Scientist: The starting design is a 75-residue minibinder against a PIN domain protein from Alphaproteobacteria.

Target: MFLTDANVFIEAKNRYYDFDICPGFWDWMDAQVPEMKVCSIKPVYDELAGGGDSLSRWVKDRRADGRFLKVDDVAAQTFFARVAATVQAGAFKPEAKAQFLSGADPWLVAKAGAIGATVVTQEKYQAGAQRRVPLPNICQAFGVPYIDTFELLKQGAAKFRIAV

Starting binder: DEARERFRELSRRAREVVAREPDLSEEERRRARRRLDELEEAVERNERVARFFERQKFEPEGLAALVALAPGLFQ

The two are predicted to dock like this:
């Protein structure tokens, strides 16, 4: 099981797989839901639904199909406490800690760790980061595997073709 | 205000979890209780703190873990 961060959706919509340019990406994402292969979490839904754009509408239309996993279980919340402690002990600036911990990313690490999922993110590991808390750095600290969108598509055997 | 009331109930239940936890020393129990007191005060000052716990539907065990491990999250 793969769990995507918010930026996977945002960059797909805005840069690489625009709804009009590559509807196949979005159809492929929908096709991964019946077997729960590629999902995300409720906190990511909450960030995207507030956007007021075509991506916000896309996620709202899919609110009830089960792809946005809840984080209301004790295992996820206990793991979140561990993530929060690690971030607060890190050499990050106070505002970077606050920004990270107020968003969806700590919950993504916590849920992925709790259920044995792989995180999907466009972010890169950054040794010595202080001005922001990079999601890969926290994944690595907890042994939570992570890949980017290209690797997700490769591992999911995604194939897009020109319509005929 | 409803978010504050729900947090007070959550906090009350989390105190019971802390009291029952066999792996906590008496010093650790006292610290966890103080941290819950501080968090309740923070909730009264700022409703956004209460909404965080409501939005994520925190369980008493999750709150107990949070105050034990990451007490500075809302300070």
């Amino acid at each position: 099981m793969f769990l995507t961060d918010a930026n996977v959706f945002i960059e797909a919509k805005n840069r690489y797989y625009d709804f009009d340019i590559c509807p196949g990406f979005w159809d492929w994402m929908d096709a991964q839901v019946p077997e729960m292969k590629v999902c995300s979490i409720k906190p990511v839904y909450d960030e995207l639904a507030g956007g007021g754009d075509s991506l916000s509408r896309w996620v709202k239309d899919r609110r009830a199909d089960g792809r946005f996993l809840k984080v209301d279980d004790v295992a996820a919340q206990t793991f979140f406490a561990r993530v929060a402690a690690t971030v607060q002990a890190g050499a990050f600036k106070p505002e970077a800690k606050a920004q990270f911990l107020s968003g969806a990313d700590p919950w993504l690490v916590a849920k992925a760790g709790a259920i044995g999922a792989t995180v999907v993110t466009q972010e890169k590991y950054q040794a010595g980061a202080q001005r922001r808390v990079p999601l890969p750095n926290i994944c690595q600290a907890f042994g939570v595997p992570y890949i980017d969108t290209f690797e997700l598509l490769k591992q999911g055997a995604a194939k897009f073709r020109i319509a005929v | 205000d409803e978010a504050r009331e729900r947090f007070r109930e959550l906090s009350r239940r989390a105190r019971e979890v802390v009291a029952r936890e066999p792996d906590l020393s008496e010093e650790e129990r006292r610290r966890a209780r103080r941290r819950l007191d501080e968090l309740e005060e923070a909730v009264e000052r700022n409703e956004r703190v209460a909404r965080f716990f409501e939005r994520q539907k925190f369980e008493p065990e999750g709150l107990a873990a949070l105050v034990a491990l990451a007490p500075g999250l809302f300070q």

How does it sit?

Colleague: Every structure and binding change here is computed, with no measurement to confirm it. The binder uses the end of its third helix, its fourth helix and the adjoining loops to cover the target helix running through Gln77, Phe80 and Ala81. The binder's Phe52 and Phe58 reach the target's Trp107, and backbone hydrogen bonds link binder residues 56, 57 and 59 to the target's Gln77. This design is our first baseline.

Scientist: The binder's loop residue Phe58 rests on the target's Gln77 and Trp107. Any binding penalty from Phe58Ile?

Colleague: Yes, a large predicted penalty. Ile58 touches the target's Phe80 and Trp107, but the binder shifts. Its Lys57 gains contacts, including a salt bridge to the target's Asp46, while its Phe52 and Gln56 lose some. A branched side chain probably cannot replace the flat ring.

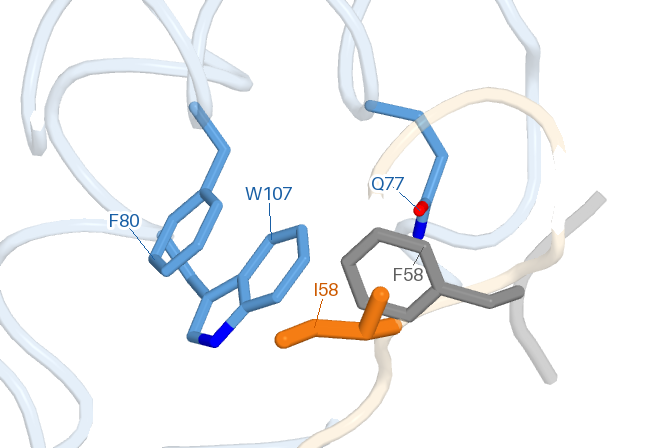
Phe58Ile near the target's Gln77, Phe80 and Trp107, with the old side chain gray, the new one orange and target residues blue. Throughout, dashed lines are the polar contacts of just the one model drawn; the text counts only contacts that most of the models share.

Scientist: Glu61, in the binder's fourth helix, lies against the target's Val74. How does Glu61Asp change affinity?

Colleague: It probably lowers it sharply, and no reliable bound arrangement emerges. Aspartate keeps the charge but is one carbon shorter, so it may offer the valine too little nonpolar surface.

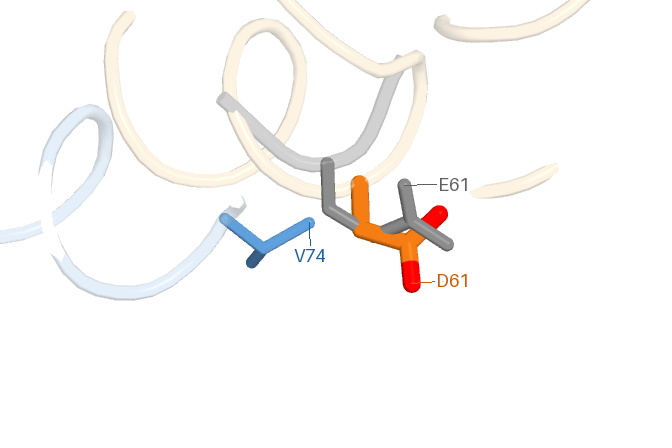
Glu61Asp laid onto the baseline's pose, beside the target's Val74.

Scientist: Back to the binder's Phe58, on the target's Gln77 and Trp107. What's the likely effect of Phe58Tyr?

Colleague: Likely a large loss in binding, with the binder's placement left uncertain. The ring survives, so I suspect the added hydroxyl lacks room or a hydrogen-bonding partner.

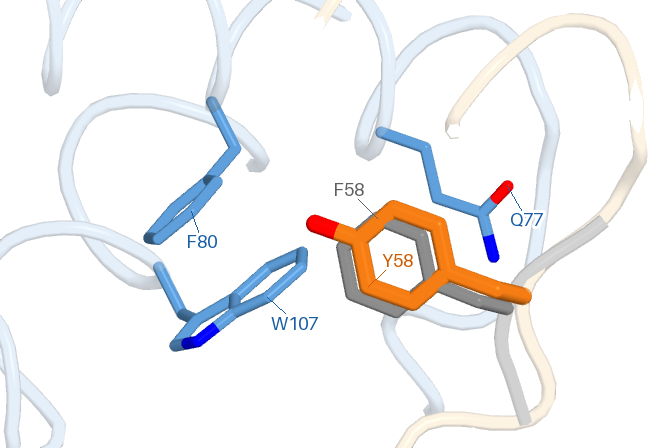
Phe58Tyr with the target's Gln77, Phe80 and Trp107.

Scientist: Gly62, in the binder's fourth helix, only grazes the target's Gln77. Is the Gly62Tyr mutant worse at binding than the baseline?

Colleague: Yes, it is predicted to be much worse, and it has no convincing docked position. Glycine may let the two helices approach closely, leaving no space for a ring.

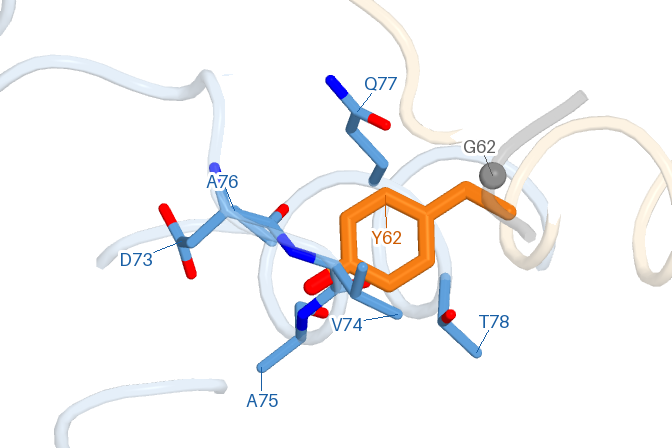
Gly62Tyr laid onto the baseline's pose, by the target's stretch from Asp73 to Thr78.

Scientist: One turn along, the binder's Ala65 touches the target's Thr78. Does Ala65Trp carry a penalty?

Colleague: It does, in the prediction. Trp65 still meets that threonine but finds no new partner, so the extra bulk seems to buy nothing.

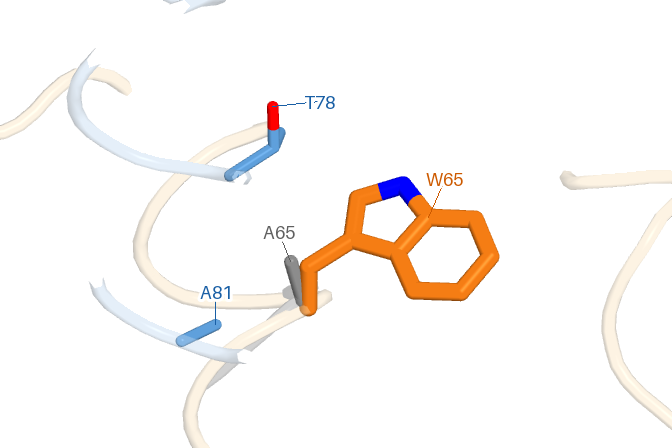
Ala65Trp beside the target's Thr78 and Ala81.

Scientist: Leu73, in the binder's last loop, sits against the target's Phe80 and Leu101. What does Leu73Met do to affinity?

Colleague: It probably raises it, and this mutant becomes the baseline. Met73 has the same two partners, so the contacts alone don't explain the gain. Its flexible, unbranched chain may settle better into that hydrophobic patch.

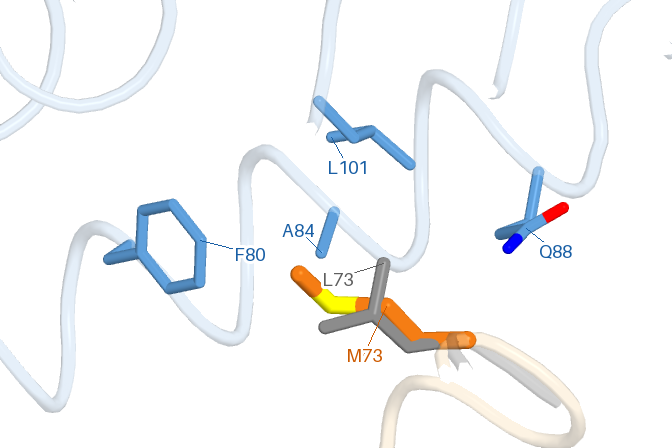
Leu73Met among the target's Phe80, Ala84, Gln88 and Leu101.

Scientist: The binder's loop residue Lys57 touches the target's Asp72, makes a backbone hydrogen bond to Gln77, and lies near the like charge of Lys70. What should we expect from Lys57Arg?

Colleague: Likely no real change in binding, so the baseline stays. Arg57 keeps both contacts and is no longer close to the target's Lys70. One long, positive side chain apparently serves about as well as the other.

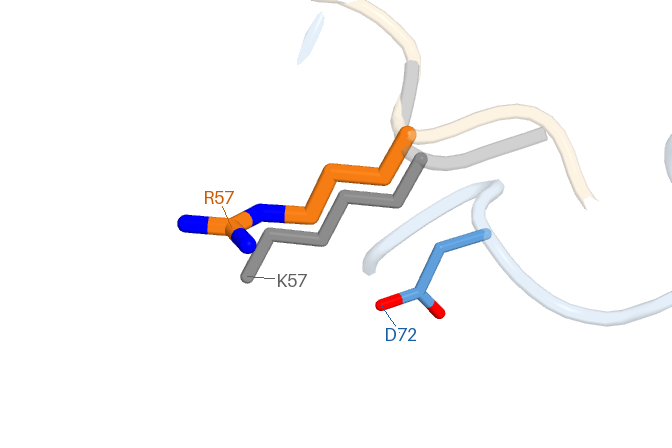
Lys57Arg next to the target's Asp72.

Scientist: Take the binder's Ala65 again, on the target's Thr78. Does the Ala65Val mutant bind worse than the baseline?

Colleague: Yes, far worse by prediction, with no dependable pose. Both larger residues lose to alanine, which suggests a tight spot. Valine may fare worse than tryptophan because it branches right beside the backbone, which suits helices poorly and leaves little freedom to swing aside.

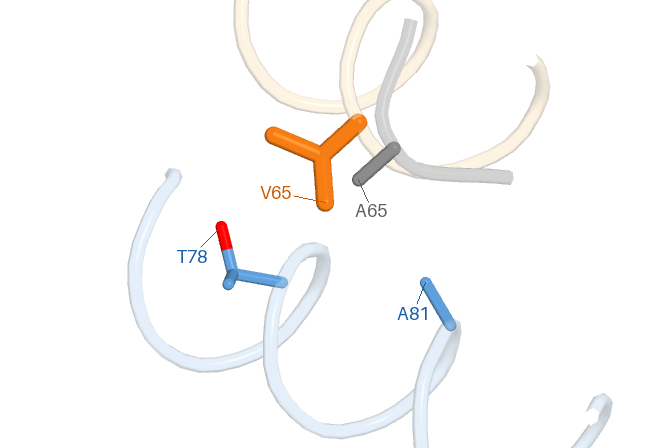
Ala65Val beside the target's Thr78 and Ala81.

Scientist: Is there a cost to Phe58Ser, at the binder ring that meets the target's Gln77 and Trp107?

Colleague: A heavy one is expected, and the complex cannot be modelled with confidence. Serine removes most of the nonpolar surface. Taken with isoleucine and tyrosine, this suggests the site needs both the shape and the hydrophobicity of phenylalanine.

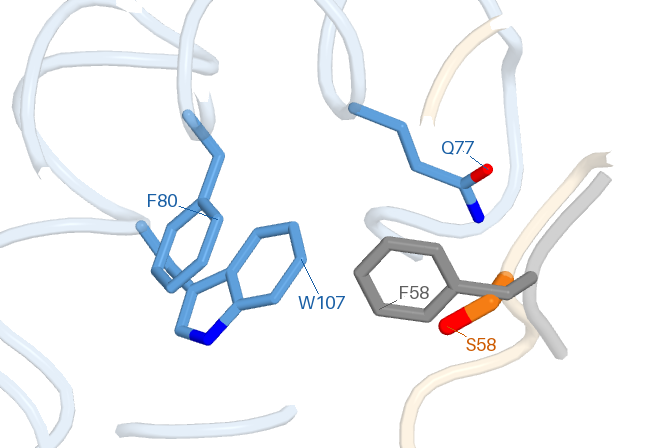
Phe58Ser laid onto the baseline's pose, with the target's Gln77, Phe80 and Trp107.

Scientist: Phe52, in the binder's third helix, leans on the target's Phe80. How does Phe52Val affect affinity?

Colleague: It probably lowers it. Val52 makes no lasting contact, presumably being too short to reach. The binder's Gln56 also trades its hydrogen bond with the target's Gln77 for one to the backbone of Val71, and the binder's Lys57 leaves the target's Asp72.

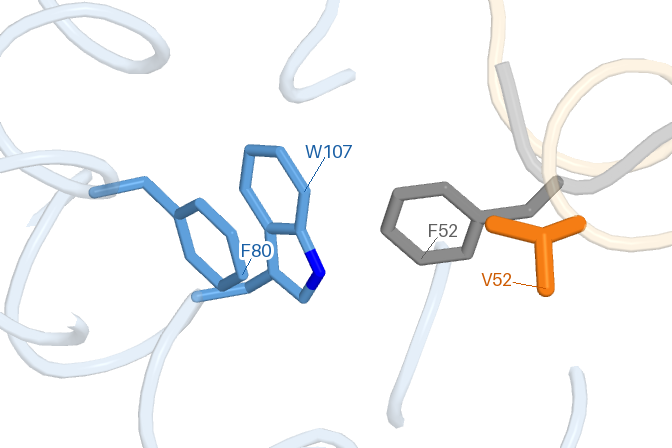
Phe52Val near the target's Phe80 and Trp107.

Scientist: The binder's Lys57 still lies by the target's Asp72 and Lys70, its backbone bonded to Gln77. What's the likely effect of Lys57Pro?

Colleague: Likely a gain in binding, so it joins Met73 in the baseline. Pro57 keeps the backbone bond and nestles against the target's Val71 and Trp107. The binder's Gln56 now hydrogen-bonds to the target's Trp107 and Ser102 backbone, and its Phe52 reaches Ser102, while its Gln56 and Phe58 let go of the target's Gln77. Proline may help by stiffening the loop and adding nonpolar contact. Relief of charge repulsion seems insufficient, since arginine brought no gain.

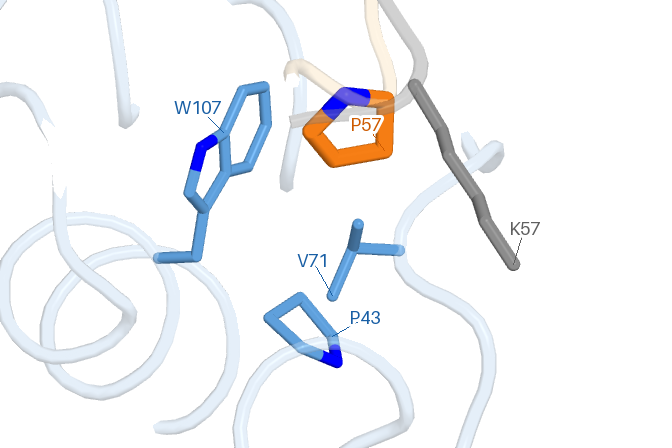
Lys57Pro with the old binder laid onto the new pose, near the target's Pro43, Val71 and Trp107.

Scientist: The binder's Met73 now touches the target's Gln88 and Leu101. Is the Met73His mutant a weaker binder than the baseline?

Colleague: Yes, it is predicted to be much weaker. His73 makes a backbone hydrogen bond with the target's Gln88 but loses Leu101. The binder's Ala70 comes off the target's Ala84 and Ala85, and its Gln56 loses the bond to Ser102. A rigid, polar ring probably suits this greasy patch poorly.

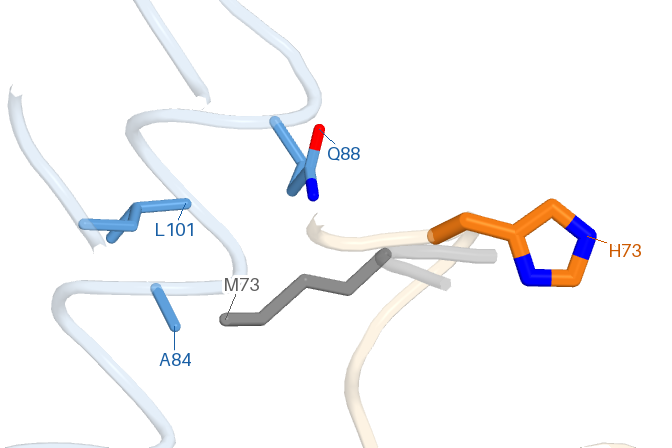
Met73His among the target's Ala84, Gln88 and Leu101.

Scientist: Pro71, in the same binder loop, just brushes the target's Gln88. Any penalty from Pro71Val?

Colleague: A large one, as modelled. Val71 in the binder takes over the target's Ala84 and Ala85, which the binder's Ala70 loses. Proline may matter here by shaping the loop, even with so little contact of its own.

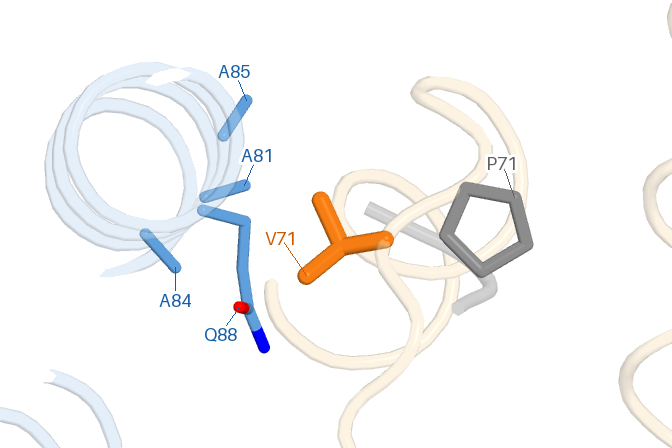
Pro71Val by the target's Ala81, Ala84, Ala85 and Gln88.

Scientist: The binder's loop residue Gln56 hydrogen-bonds to the target's Trp107 and Ser102 backbone. How does Gln56Phe change affinity?

Colleague: It probably raises it, and the baseline takes up Phe56. The ring lies against the target's Pro43 and Trp107. The binder's Arg55 now bonds to the target's Ser102 backbone and forms a salt bridge with Glu47. The binder's Phe52 moves from the target's Ser102 back to Phe80, and its Pro57 leaves Val71 and Trp107. Covering nonpolar surface plausibly outweighs the glutamine's hydrogen bonds.

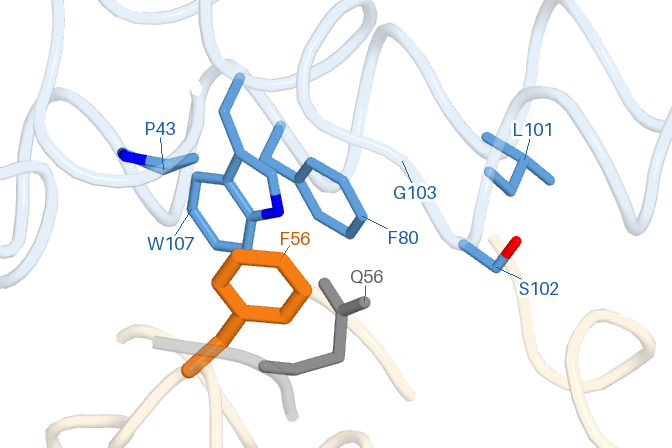
Gln56Phe with the target's Pro43, Phe80, Ser102 and Trp107.

Scientist: Ala70, just past the binder's fourth helix, faces the target's Ala84 and Ala85. What is Ala70Ser likely to do?

Colleague: It likely weakens binding. Ser70 keeps both contacts, but its hydroxyl may give up water without finding a polar partner on those two methyl groups.

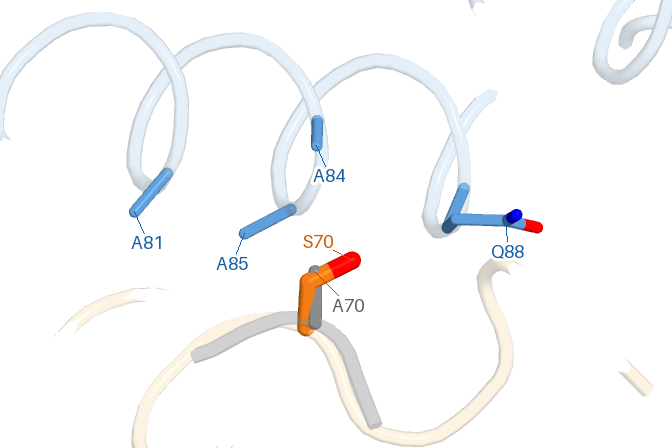
Ala70Ser facing the target's Ala81, Ala84, Ala85 and Gln88.

Scientist: In this baseline, the binder's Met73 rests on the target's Phe80 and Leu101. Is the reversion, Met73Leu, worse at binding?

Colleague: Yes, it is computed to be worse. Leu73 touches the same pair, while the binder's Arg55 loses its salt bridge to the target's Glu47. Methionine comes out ahead in two backgrounds, which supports the idea of a better fit.

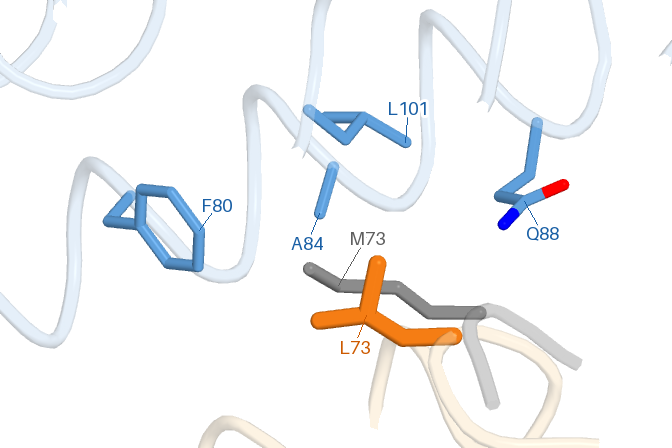
Met73Leu among the target's Phe80, Ala84, Gln88 and Leu101.

Scientist: The binder's Phe56 covers the target's Pro43 and Trp107. Any binding penalty from Phe56Ile?

Colleague: None is predicted, and no bonus either, so Phe56 stays. Ile56 touches the target's Val71 and Trp107. The binder's Arg55 loses both polar links and its Phe58 leaves the target's Phe80. That suggests hydrophobic bulk at 56 matters more than aromaticity, and that the salt bridge is dispensable.

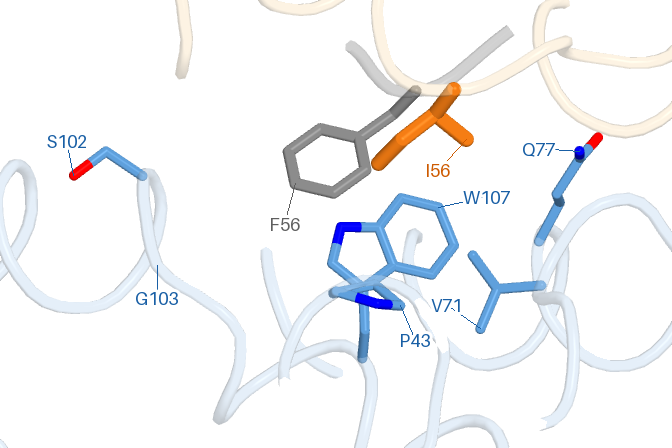
Phe56Ile near the target's Pro43, Val71, Ser102 and Trp107.

Scientist: Which design is best overall?

Colleague: The one carrying Gln56Phe, Lys57Pro and Leu73Met. It is predicted to bind far better than the start, with a confidently modelled interface.

Final binder: DEARERFRELSRRAREVVAREPDLSEEERRRARRRLDELEEAVERNERVARFFERFPFEPEGLAALVALAPGMFQ

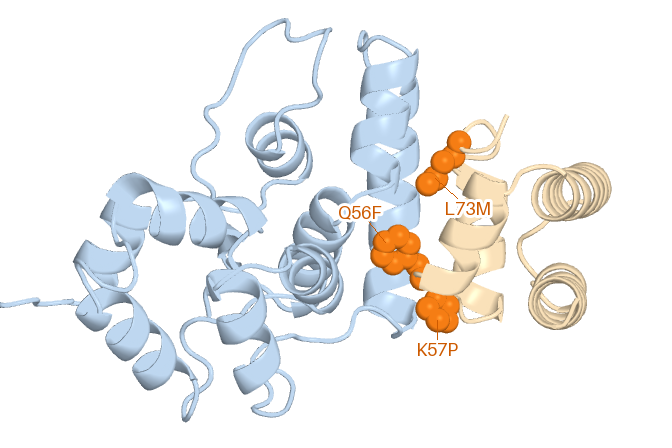
The whole final complex, with the target pale blue, the binder pale orange and the side chains that differ from the start as orange spheres.

Scientist: So what does this target want from a binder?

Colleague: The predictions favor hydrophobic cover for the target's Phe80, Leu101 and Trp107. On the binder, that means phenylalanine at 52 and especially 58, phenylalanine or isoleucine at 56, and methionine at 73. They favor proline at 57 and 71, probably for loop shape, and glutamate at 61 against the target's Val74. The favored design also keeps backbone hydrogen bonds from 57 and 59 to the target's Gln77, and Leu66 and Leu69 on the target's Ala81, though those leucines are never varied.

Along the target helix, the predictions favor small binder residues: glycine at 62 and alanine at 65 and 70. They argue against added bulk at 62 or 65, shorter side chains at 52 or 61, and polar groups at 58, 70 or 73.